# Reshaping an antibody against a HicB-like antitoxin

A leucine sits among glutamates on a helix of our target, a greasy spot in acidic surroundings, with a tryptophan-bearing stretch of sheet nearby. The target is a HicB-like antitoxin domain-containing protein from the TACK group of archaea, and the binder is an antibody Fv.

Target: MALRVGVIMHRDGDWYVAIDPITGVASQGKSIDEALRNFQEAFELWFENAESWERERAVKGEPVATMVVEIKI

Starting design: VH: EVQLVESGGGLIQPGGSLRLSCAASGLFLRFNYMHWVRQAPGKGLEWVSVLRNDGSTYYADSVKGRFTISRNNSKNTLYLQMNSLRAEDTAIYYCARLRSRSRLSWGQGTLVTVSS VL: DIQMTQSPSSVSASVGDRVTITCRASQGIRNKLAWYQQKPGKAPQLLIYAASKLQSGVPPRFSGSGSGTDFTLTITSLQPEDFASYYCQQGSRSPSLTFGGGTKVEIK

The two are predicted to dock like this:
Amino acid sequence: MALRVGVIMHRDGDWYVAIDPITGVASQGKSIDEALRNFQEAFELWFENAESWERERAVKGEPVATMVVEIKI
Amino acid sequence: EVQLVESGGGLIQPGGSLRLSCAASGLFLRFNYMHWVRQAPGKGLEWVSVLRNDGSTYYADSVKGRFTISRNNSKNTLYLQMNSLRAEDTAIYYCARLRSRSRLSWGQGTLVTVSS
Amino acid sequence: DIQMTQSPSSVSASVGDRVTITCRASQGIRNKLAWYQQKPGKAPQLLIYAASKLQSGVPPRFSGSGSGTDFTLTITSLQPEDFASYYCQQGSRSPSLTFGGGTKVEIK
Repeated sequence: MALRVGVIMHRDGDWYVAIDPITGVASQGKSIDEALRNFQEAFELWFENAESWERERAVKGEPVATMVVEIKI
Repeated sequence: EVQLVESGGGLIQPGGSLRLSCAASGLFLRFNYMHWVRQAPGKGLEWVSVLRNDGSTYYADSVKGRFTISRNNSKNTLYLQMNSLRAEDTAIYYCARLRSRSRLSWGQGTLVTVSS
Repeated sequence: DIQMTQSPSSVSASVGDRVTITCRASQGIRNKLAWYQQKPGKAPQLLIYAASKLQSGVPPRFSGSGSGTDFTLTITSLQPEDFASYYCQQGSRSPSLTFGGGTKVEIK
């Protein structure tokens, strides 16, 4: 089964942090590619341990876009 | 590369307390499923506790109510607070990171001896 | 809780022998099973994950098979460094982990 997951990427010092805000699954890496690979493994682990309703919610989700917006402060 | 280094083991009398530490590098503990696993001398491996990425905790029945798993995210360190220790708690305690498909990455272990 | 029954508890073997170790899960765990080798005074080390996938750096004489409830670790030509204890482990559908009772492989 292939599942599409929306991922938000942020810097945390020298690390890249990949996050799925729907499930709360996150991981890190020294490069974007490493963070994404580690995220895929972390998501797989979460899915293995999730309750049925959590799995259904993740499967029904459809990623649309990730955007950066500027907020005047 | 992930490294897990346990410390805090030692000799303690029954009824005493110890806190074990597991310093982690190469990963953020807050994003991971972290376990304690112990091994009594000459015996097999016994699961003790888990702290999940969502903060939830679970314990083996043999330690429930006496042991507490926790972490300090700023130090990237996992802890096992062990209270009301018994002779049967004597073991090497391993910190382990759970990866997908049920595989573990292990630290080197720290020895806890509970003896009068 | 899923119980893991590992057999045999010990085996005496010679260098070059074929050794087979089995684990049975009390419930189906698909392929979510790992095998570990442990030498005296050392932490367990991963040999096989996902029932049949060889961990990087593990010699090809080690192999794993099975799915569902019945799993096998095979060493096709036992070497001197393979005299150790072996454990299966699962953590499927439970916050806990379960280990088999272990198999000590001893020199004959």

Every structure and binding verdict here comes from computation, not experiment. Binder residues carry VH or VL and are numbered sequentially along each chain; residues without a chain label are the target's. Each mutant is built on the best design so far, the template.

## VH F31->L, R99->Y, S100->I and S102->G

Problem: Do these replacements make the binder stick better?

Solution: No, predicted binding is far worse. In the template, VH F31 rests on V17, A26 and S27, VH R99 forms a salt bridge with E41, VH S100 hydrogen-bonds to E41 and E44, and VH S102 grazes E48. The mutant cannot be placed reliably, and no single replacement can be blamed.

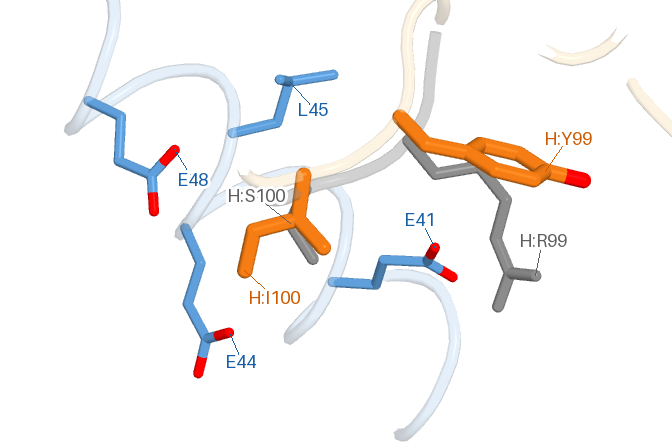
VH S100->I and R99->Y near target E41, E44, L45 and E48, with old side chains gray, new ones orange and target residues blue. Throughout, dashed lines are the polar contacts of just the one model drawn; some don't hold up in repeat predictions, and the text doesn't count them.

## VH F28->A, F31->R and Y33->L with VL R93->I

Problem: Is this version a better binder than the template?

Solution: No, it is predicted to be far poorer, with no dependable pose. VH F28 and VH F31 cover the sheet around V17, while VH Y33 meets L45 and N49. Losing these rings plausibly outweighs any relief of repulsion between VL R93 and target R55.

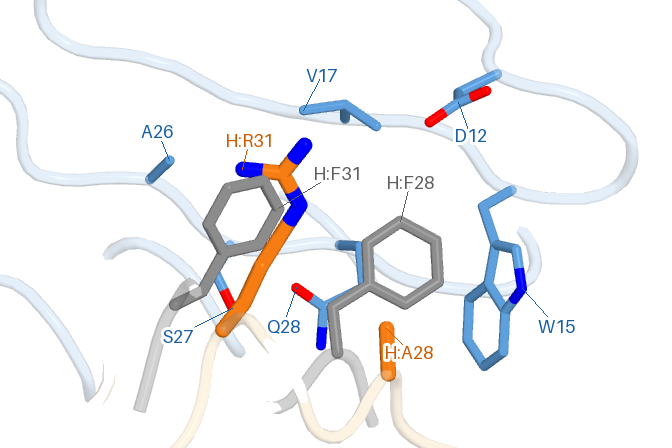
VH F31->R and F28->A near target W15, V17, A26 and Q28.

## VH F28->W and L98->T

Problem: Is this pair positive, negative or null for affinity?

Solution: Strongly negative, the prediction says. VH F28 nestles against D12, W15, V17 and Q28, and VH L98 touches L45. The mutant's placement is uncertain; tryptophan may be too bulky, or threonine too short and polar.

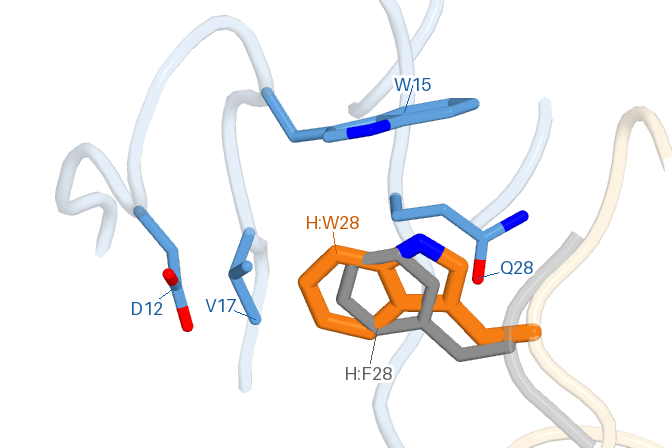
VH F28->W near target D12, W15, V17 and Q28.

## VH R30->T and L98->S

Problem: Do these smaller side chains improve the grip?

Solution: No, computed binding falls sharply, and no clear pose emerges. Threonine cannot reproduce the salt bridge from VH R30 to D12, and serine offers L45 little of the hydrophobic surface that VH L98 provides. Either loss could matter.

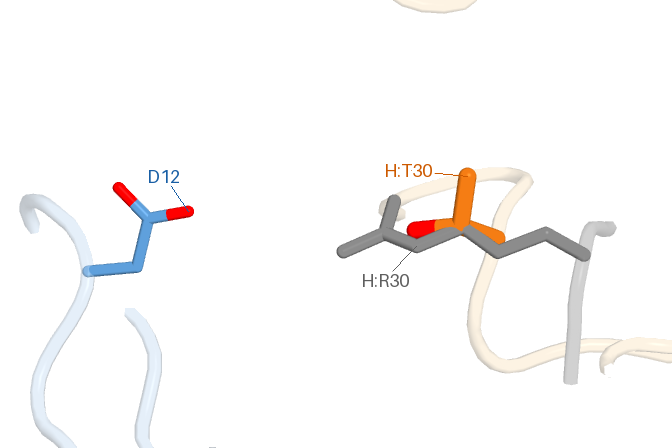
VH R30->T near target D12.

## VH S56->R with VL K32->F, S92->Y and S96->P

Problem: Does this mutant outperform the template?

Solution: No, they are predicted to be on par. VH position 56 goes from no steady contact to salt bridges with E51 and E54, VL F32 leans on E48 as the lysine does, and the other two positions stay disengaged. Hydrogen bonds shift elsewhere, and VH R52 lets go of N49, so gains and losses may cancel. The template stays.

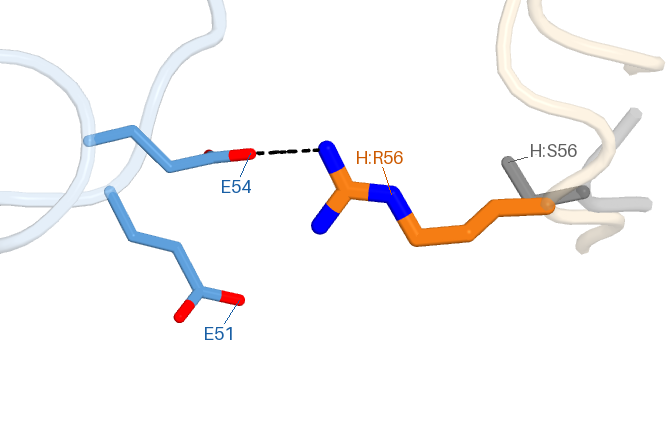
VH S56->R near target E51 and E54.

## VH S100->I

Problem: How does VH S100->I alone rate for affinity?

Solution: Very negative, by prediction. This CDR-H3 serine lies against E44 and L45, hydrogen-bonding to E44 and, through its backbone, to E41. Isoleucine branches right beside the backbone and may fit awkwardly, though there is no trustworthy pose to check.

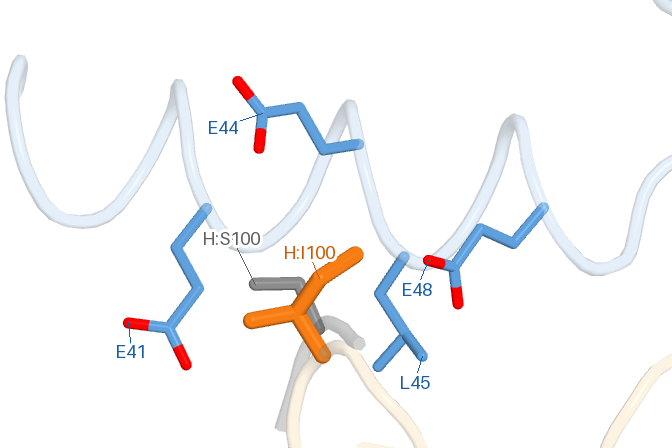
VH S100->I near target E41, E44, L45 and E48.

## VH F28->K

Problem: Does VH F28->K make the binder stick better?

Solution: No, modelled binding is far worse, and the pose becomes uncertain. The phenylalanine contacts W15 and V17 as well as D12 and Q28. A charged tip probably suits that partly hydrophobic patch badly, despite the nearby aspartate.

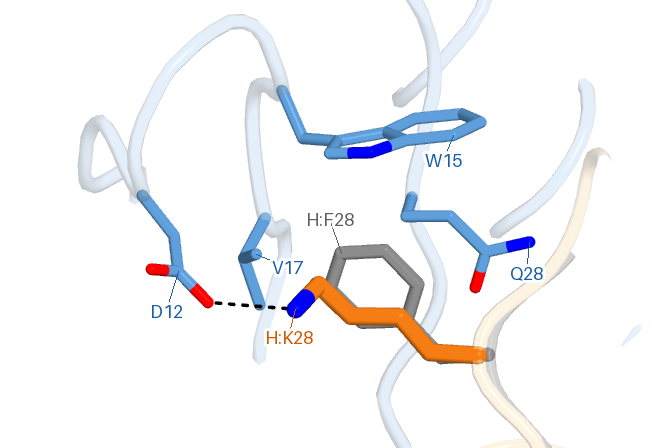
VH F28->K near target D12, W15, V17 and Q28.

## VH L27->K and R99->W with VL K32->I and R93->H

Problem: Is this mutant the better binder?

Solution: No, it is expected to be much poorer. VH L27 only brushes Q28 and VL R93 sits near the like-charged R55, but VH R99 pairs with E41 and VL K32 lies against E48. Removing positive charge from beside the acidic helix may hurt, although the complex is too uncertain to tell.

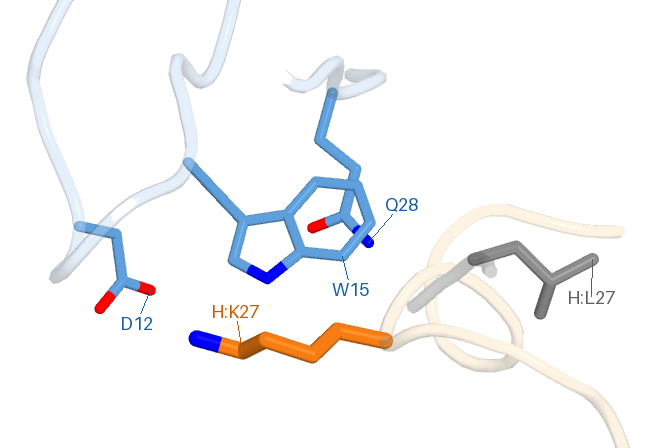
VH L27->K near target D12, W15 and Q28.

## VH F28->L and F31->Y

Problem: Are these replacements positive, negative or null?

Solution: Strongly negative for predicted affinity, with no reliable pose. Both phenylalanines press on the sheet, sharing V17. Leucine gives up a flat ring and tyrosine adds a hydroxyl that needs room, so either could upset the fit.

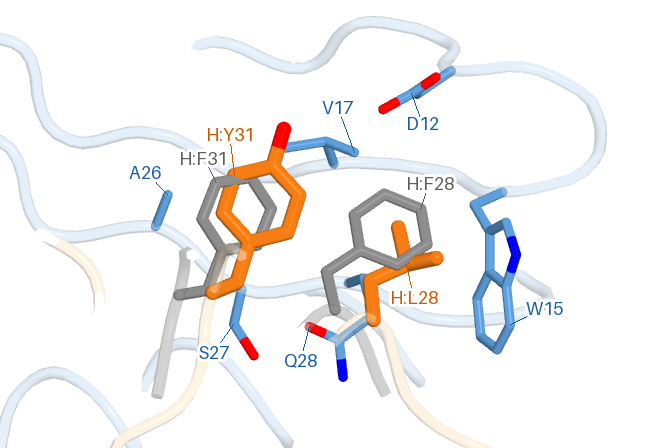
VH F31->Y and F28->L near target W15, V17, A26 and Q28.

## VH F31->L and R101->G

Problem: Does this pair tighten binding?

Solution: No, predicted binding is far weaker, and the binder finds no convincing position. Leucine may cover V17, A26 and S27 less well than the ring of VH F31. VH R101 hydrogen-bonds to E48 through its backbone, which glycine could also do, but glycine may loosen the loop.

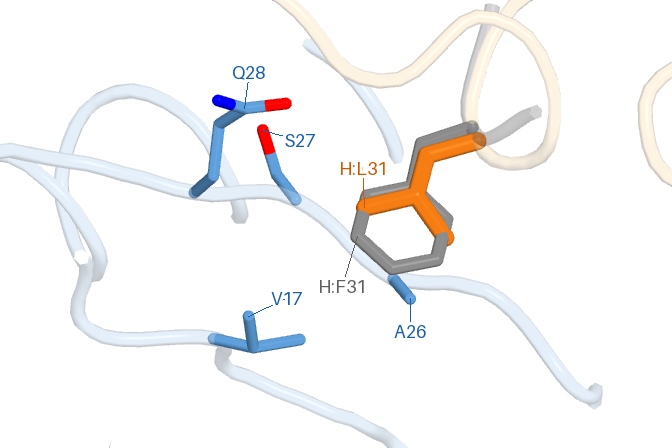
VH F31->L near target V17, A26, S27 and Q28.

## VH N32->Q and D54->N

Problem: Is this version a better binder than the template?

Solution: Yes, it is predicted to be better, and it becomes the template. The contacts don't explain why: VH position 32 still skims Q28, VH position 54 has no steady partner either way, and VH R52 stops resting on N49. Shedding a negative charge may help against this acidic site.

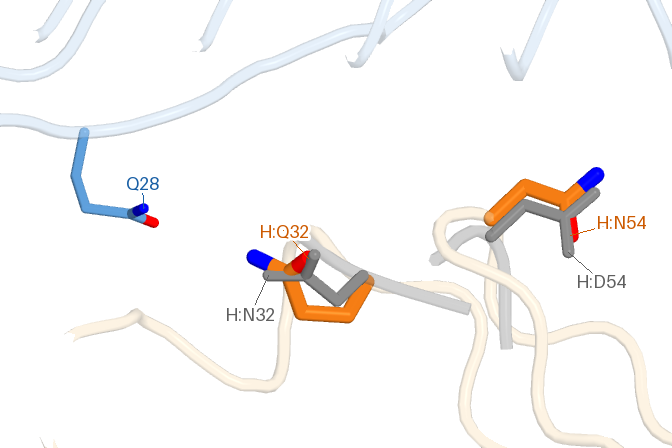
VH N32->Q and D54->N with target Q28.

## VH S100->L

Problem: Is VH S100->L positive, negative or null for affinity?

Solution: Strongly positive, by prediction, and it is carried forward. Leucine trades the serine's hydrogen bonds for packing against E41, E44 and L45; even glutamates have greasy stems. Since isoleucine fares badly on the earlier template, shape seems to matter along with hydrophobicity.

Elsewhere, VH R52 gains a salt bridge with E54, and VH R30 and VH F31 engage Q28. VH F28 now rests only on W15.

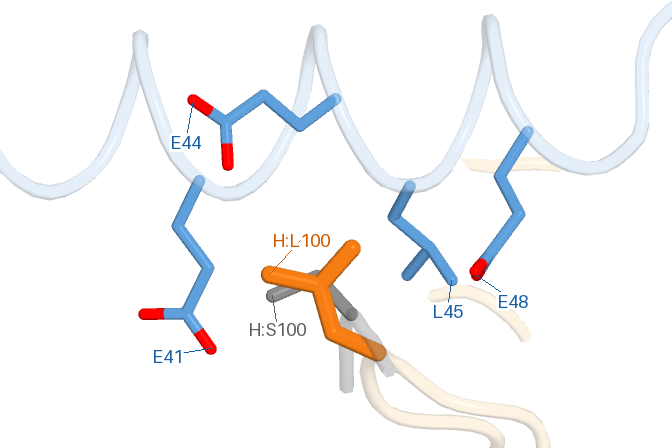
VH S100->L near target E41, E44, L45 and E48.

## VL R30->S

Problem: Does VL R30->S help the binder stick?

Solution: No, computed binding stays roughly where it was, and the template is unchanged. Neither residue at this CDR-L1 position makes lasting contact with the target, which fits the result.

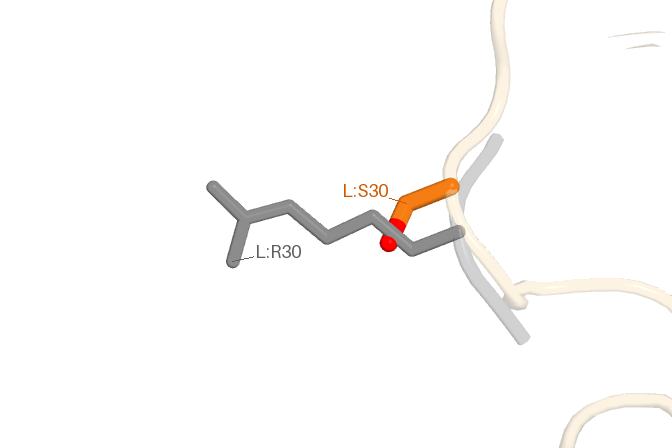
VL R30->S, with no target residue close enough to draw.

## VH Y33->H with VL S92->T

Problem: Does this pair make a better binder?

Solution: No, it is predicted to make a poorer one. Histidine keeps the tyrosine's contact with L45 and adds W46, while VL T92 settles against E48, which the serine only grazes. Although other contacts appear, hydrogen bonds from VH R30 to Q28 and VH N53 to A26 vanish, and they may be worth more.

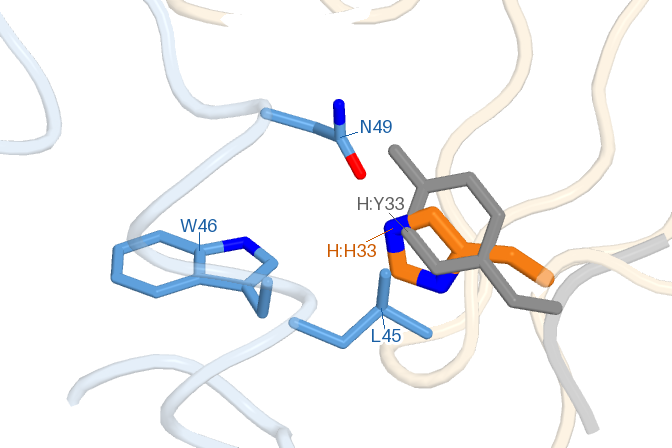
VH Y33->H near target L45, W46 and N49.

## VH Y33->A with VL R93->N

Problem: How do these replacements rate for affinity?

Solution: Very negative in the prediction, with no settled pose. Alanine probably cannot reach L45 as VH Y33 does. VL R93 shares a backbone hydrogen bond with E48 in this template, so its replacement may contribute too.

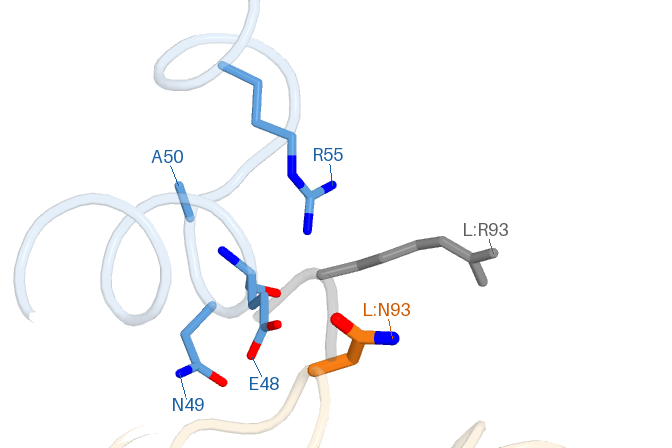
VL R93->N near target E48, N49, A50 and R55.

## VH R30->D, N53->L and R101->P with VL G91->Q

Problem: Does this set strengthen binding?

Solution: No, modelled binding is far worse and the placement unreliable. Aspartate would face D12 with a like charge where VH R30 forms a salt bridge. Proline could disrupt the backbone bond from VH R101 to E48, and leucine could disturb those from VH N53 to A26 and A42. VL G91 hardly meets N49. The blame cannot be divided.

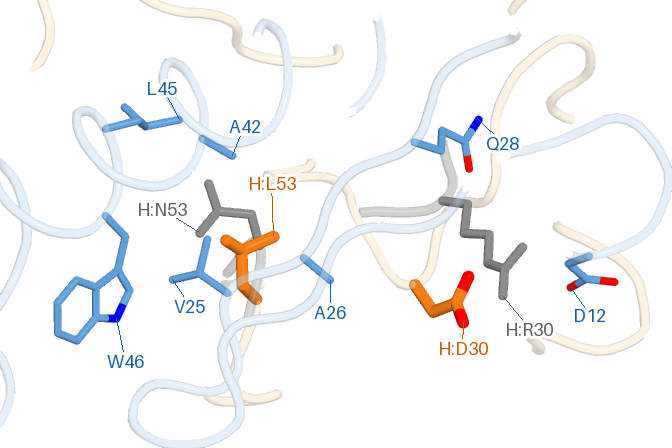
VH N53->L and R30->D near target D12, A26, Q28 and A42.

## VH F28->T and Y58->L with VL R30->S and S92->Y

Problem: Is this mutant a better binder than the template?

Solution: Yes, it is predicted to be better, and all four replacements are kept. Threonine preserves the contact with W15, suggesting that the ring of VH F28 is dispensable by now. VH position 58 loses its hydrogen bond to E51, VL S30 stays clear of the target, and VL Y92 just brushes E48. VL R93 gains packing against R55, while VL K32 loses its packing against E48. None of this clearly explains the gain.

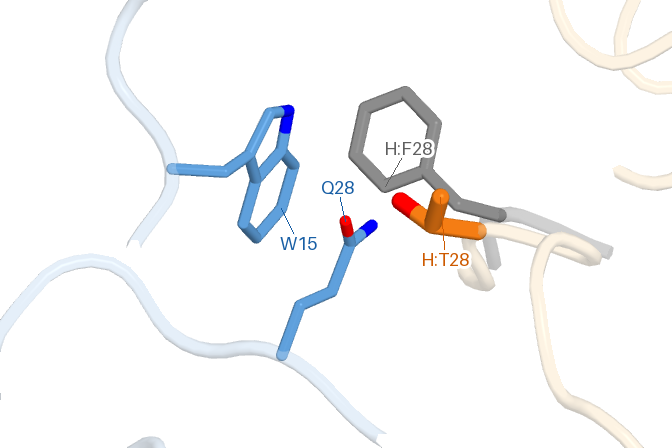
VH F28->T near target W15 and Q28.

## VH R52->N, N53->F and R101->K with VL K32->H

Problem: Is this set positive, negative or null for affinity?

Solution: Strongly negative, as computed. Salt bridges from VH R52 to E54 and VL K32 to E48 disappear, though VH K101 keeps the backbone bond to E48. VH F53 swaps hydrogen bonds with A26 and A42 for packing against G24, V25 and W46, apparently displacing VH N54 from T23, G24 and V25. The added bulk seems a poor exchange for those polar contacts.

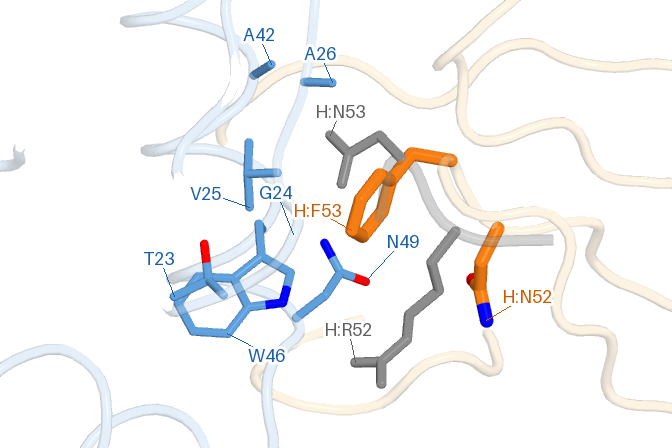
VH N53->F and R52->N near target G24, V25, A26, A42 and W46.

## What this target wants

The best design carries VH F28->T, N32->Q, D54->N, Y58->L and S100->L with VL R30->S and S92->Y, and is predicted to bind far better than the start, with a confidently modelled interface.

Final design: VH: EVQLVESGGGLIQPGGSLRLSCAASGLTLRFQYMHWVRQAPGKGLEWVSVLRNNGSTLYADSVKGRFTISRNNSKNTLYLQMNSLRAEDTAIYYCARLRLRSRLSWGQGTLVTVSS VL: DIQMTQSPSSVSASVGDRVTITCRASQGISNKLAWYQQKPGKAPQLLIYAASKLQSGVPPRFSGSGSGTDFTLTITSLQPEDFASYYCQQGYRSPSLTFGGGTKVEIK

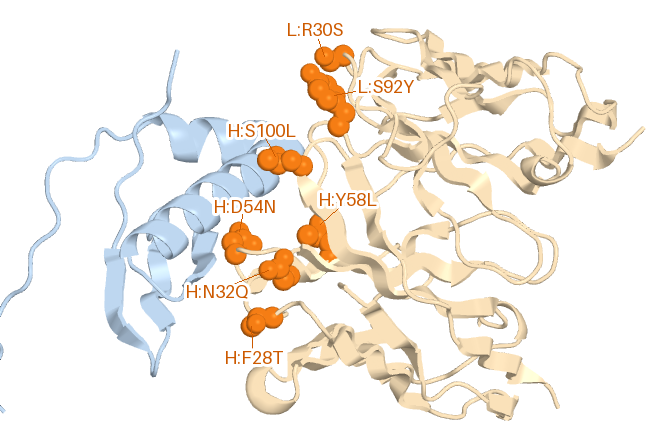
The final complex, with the target pale blue, the binder pale orange and side chains that differ from the start as orange spheres.

The predictions favor hydrophobic cover for target L45, supplied by VH Y33, VH L98 and VH L100, the last being the only gain traced to a single replacement. On the sheet, they favor keeping the ring of VH F31, while threonine suffices at VH position 28 in the final setting.

Around that core, they favor positive side chains facing acids: VH R30 with D12, VH R52 with E54 and VL K32 with E48. The small, neutral VH N53 and VH N54 hydrogen-bond to the target's backbone, while the backbones of VH R101, VL R93 and VL S94 hold E48 and N49.

They disfavor isoleucine at VH position 100 and lysine at VH position 28, each tested alone on the starting design. Replacing VH F31, VH Y33 or VH L98, or breaking those salt bridges, also looks unfavorable, though that evidence comes only from combined replacements.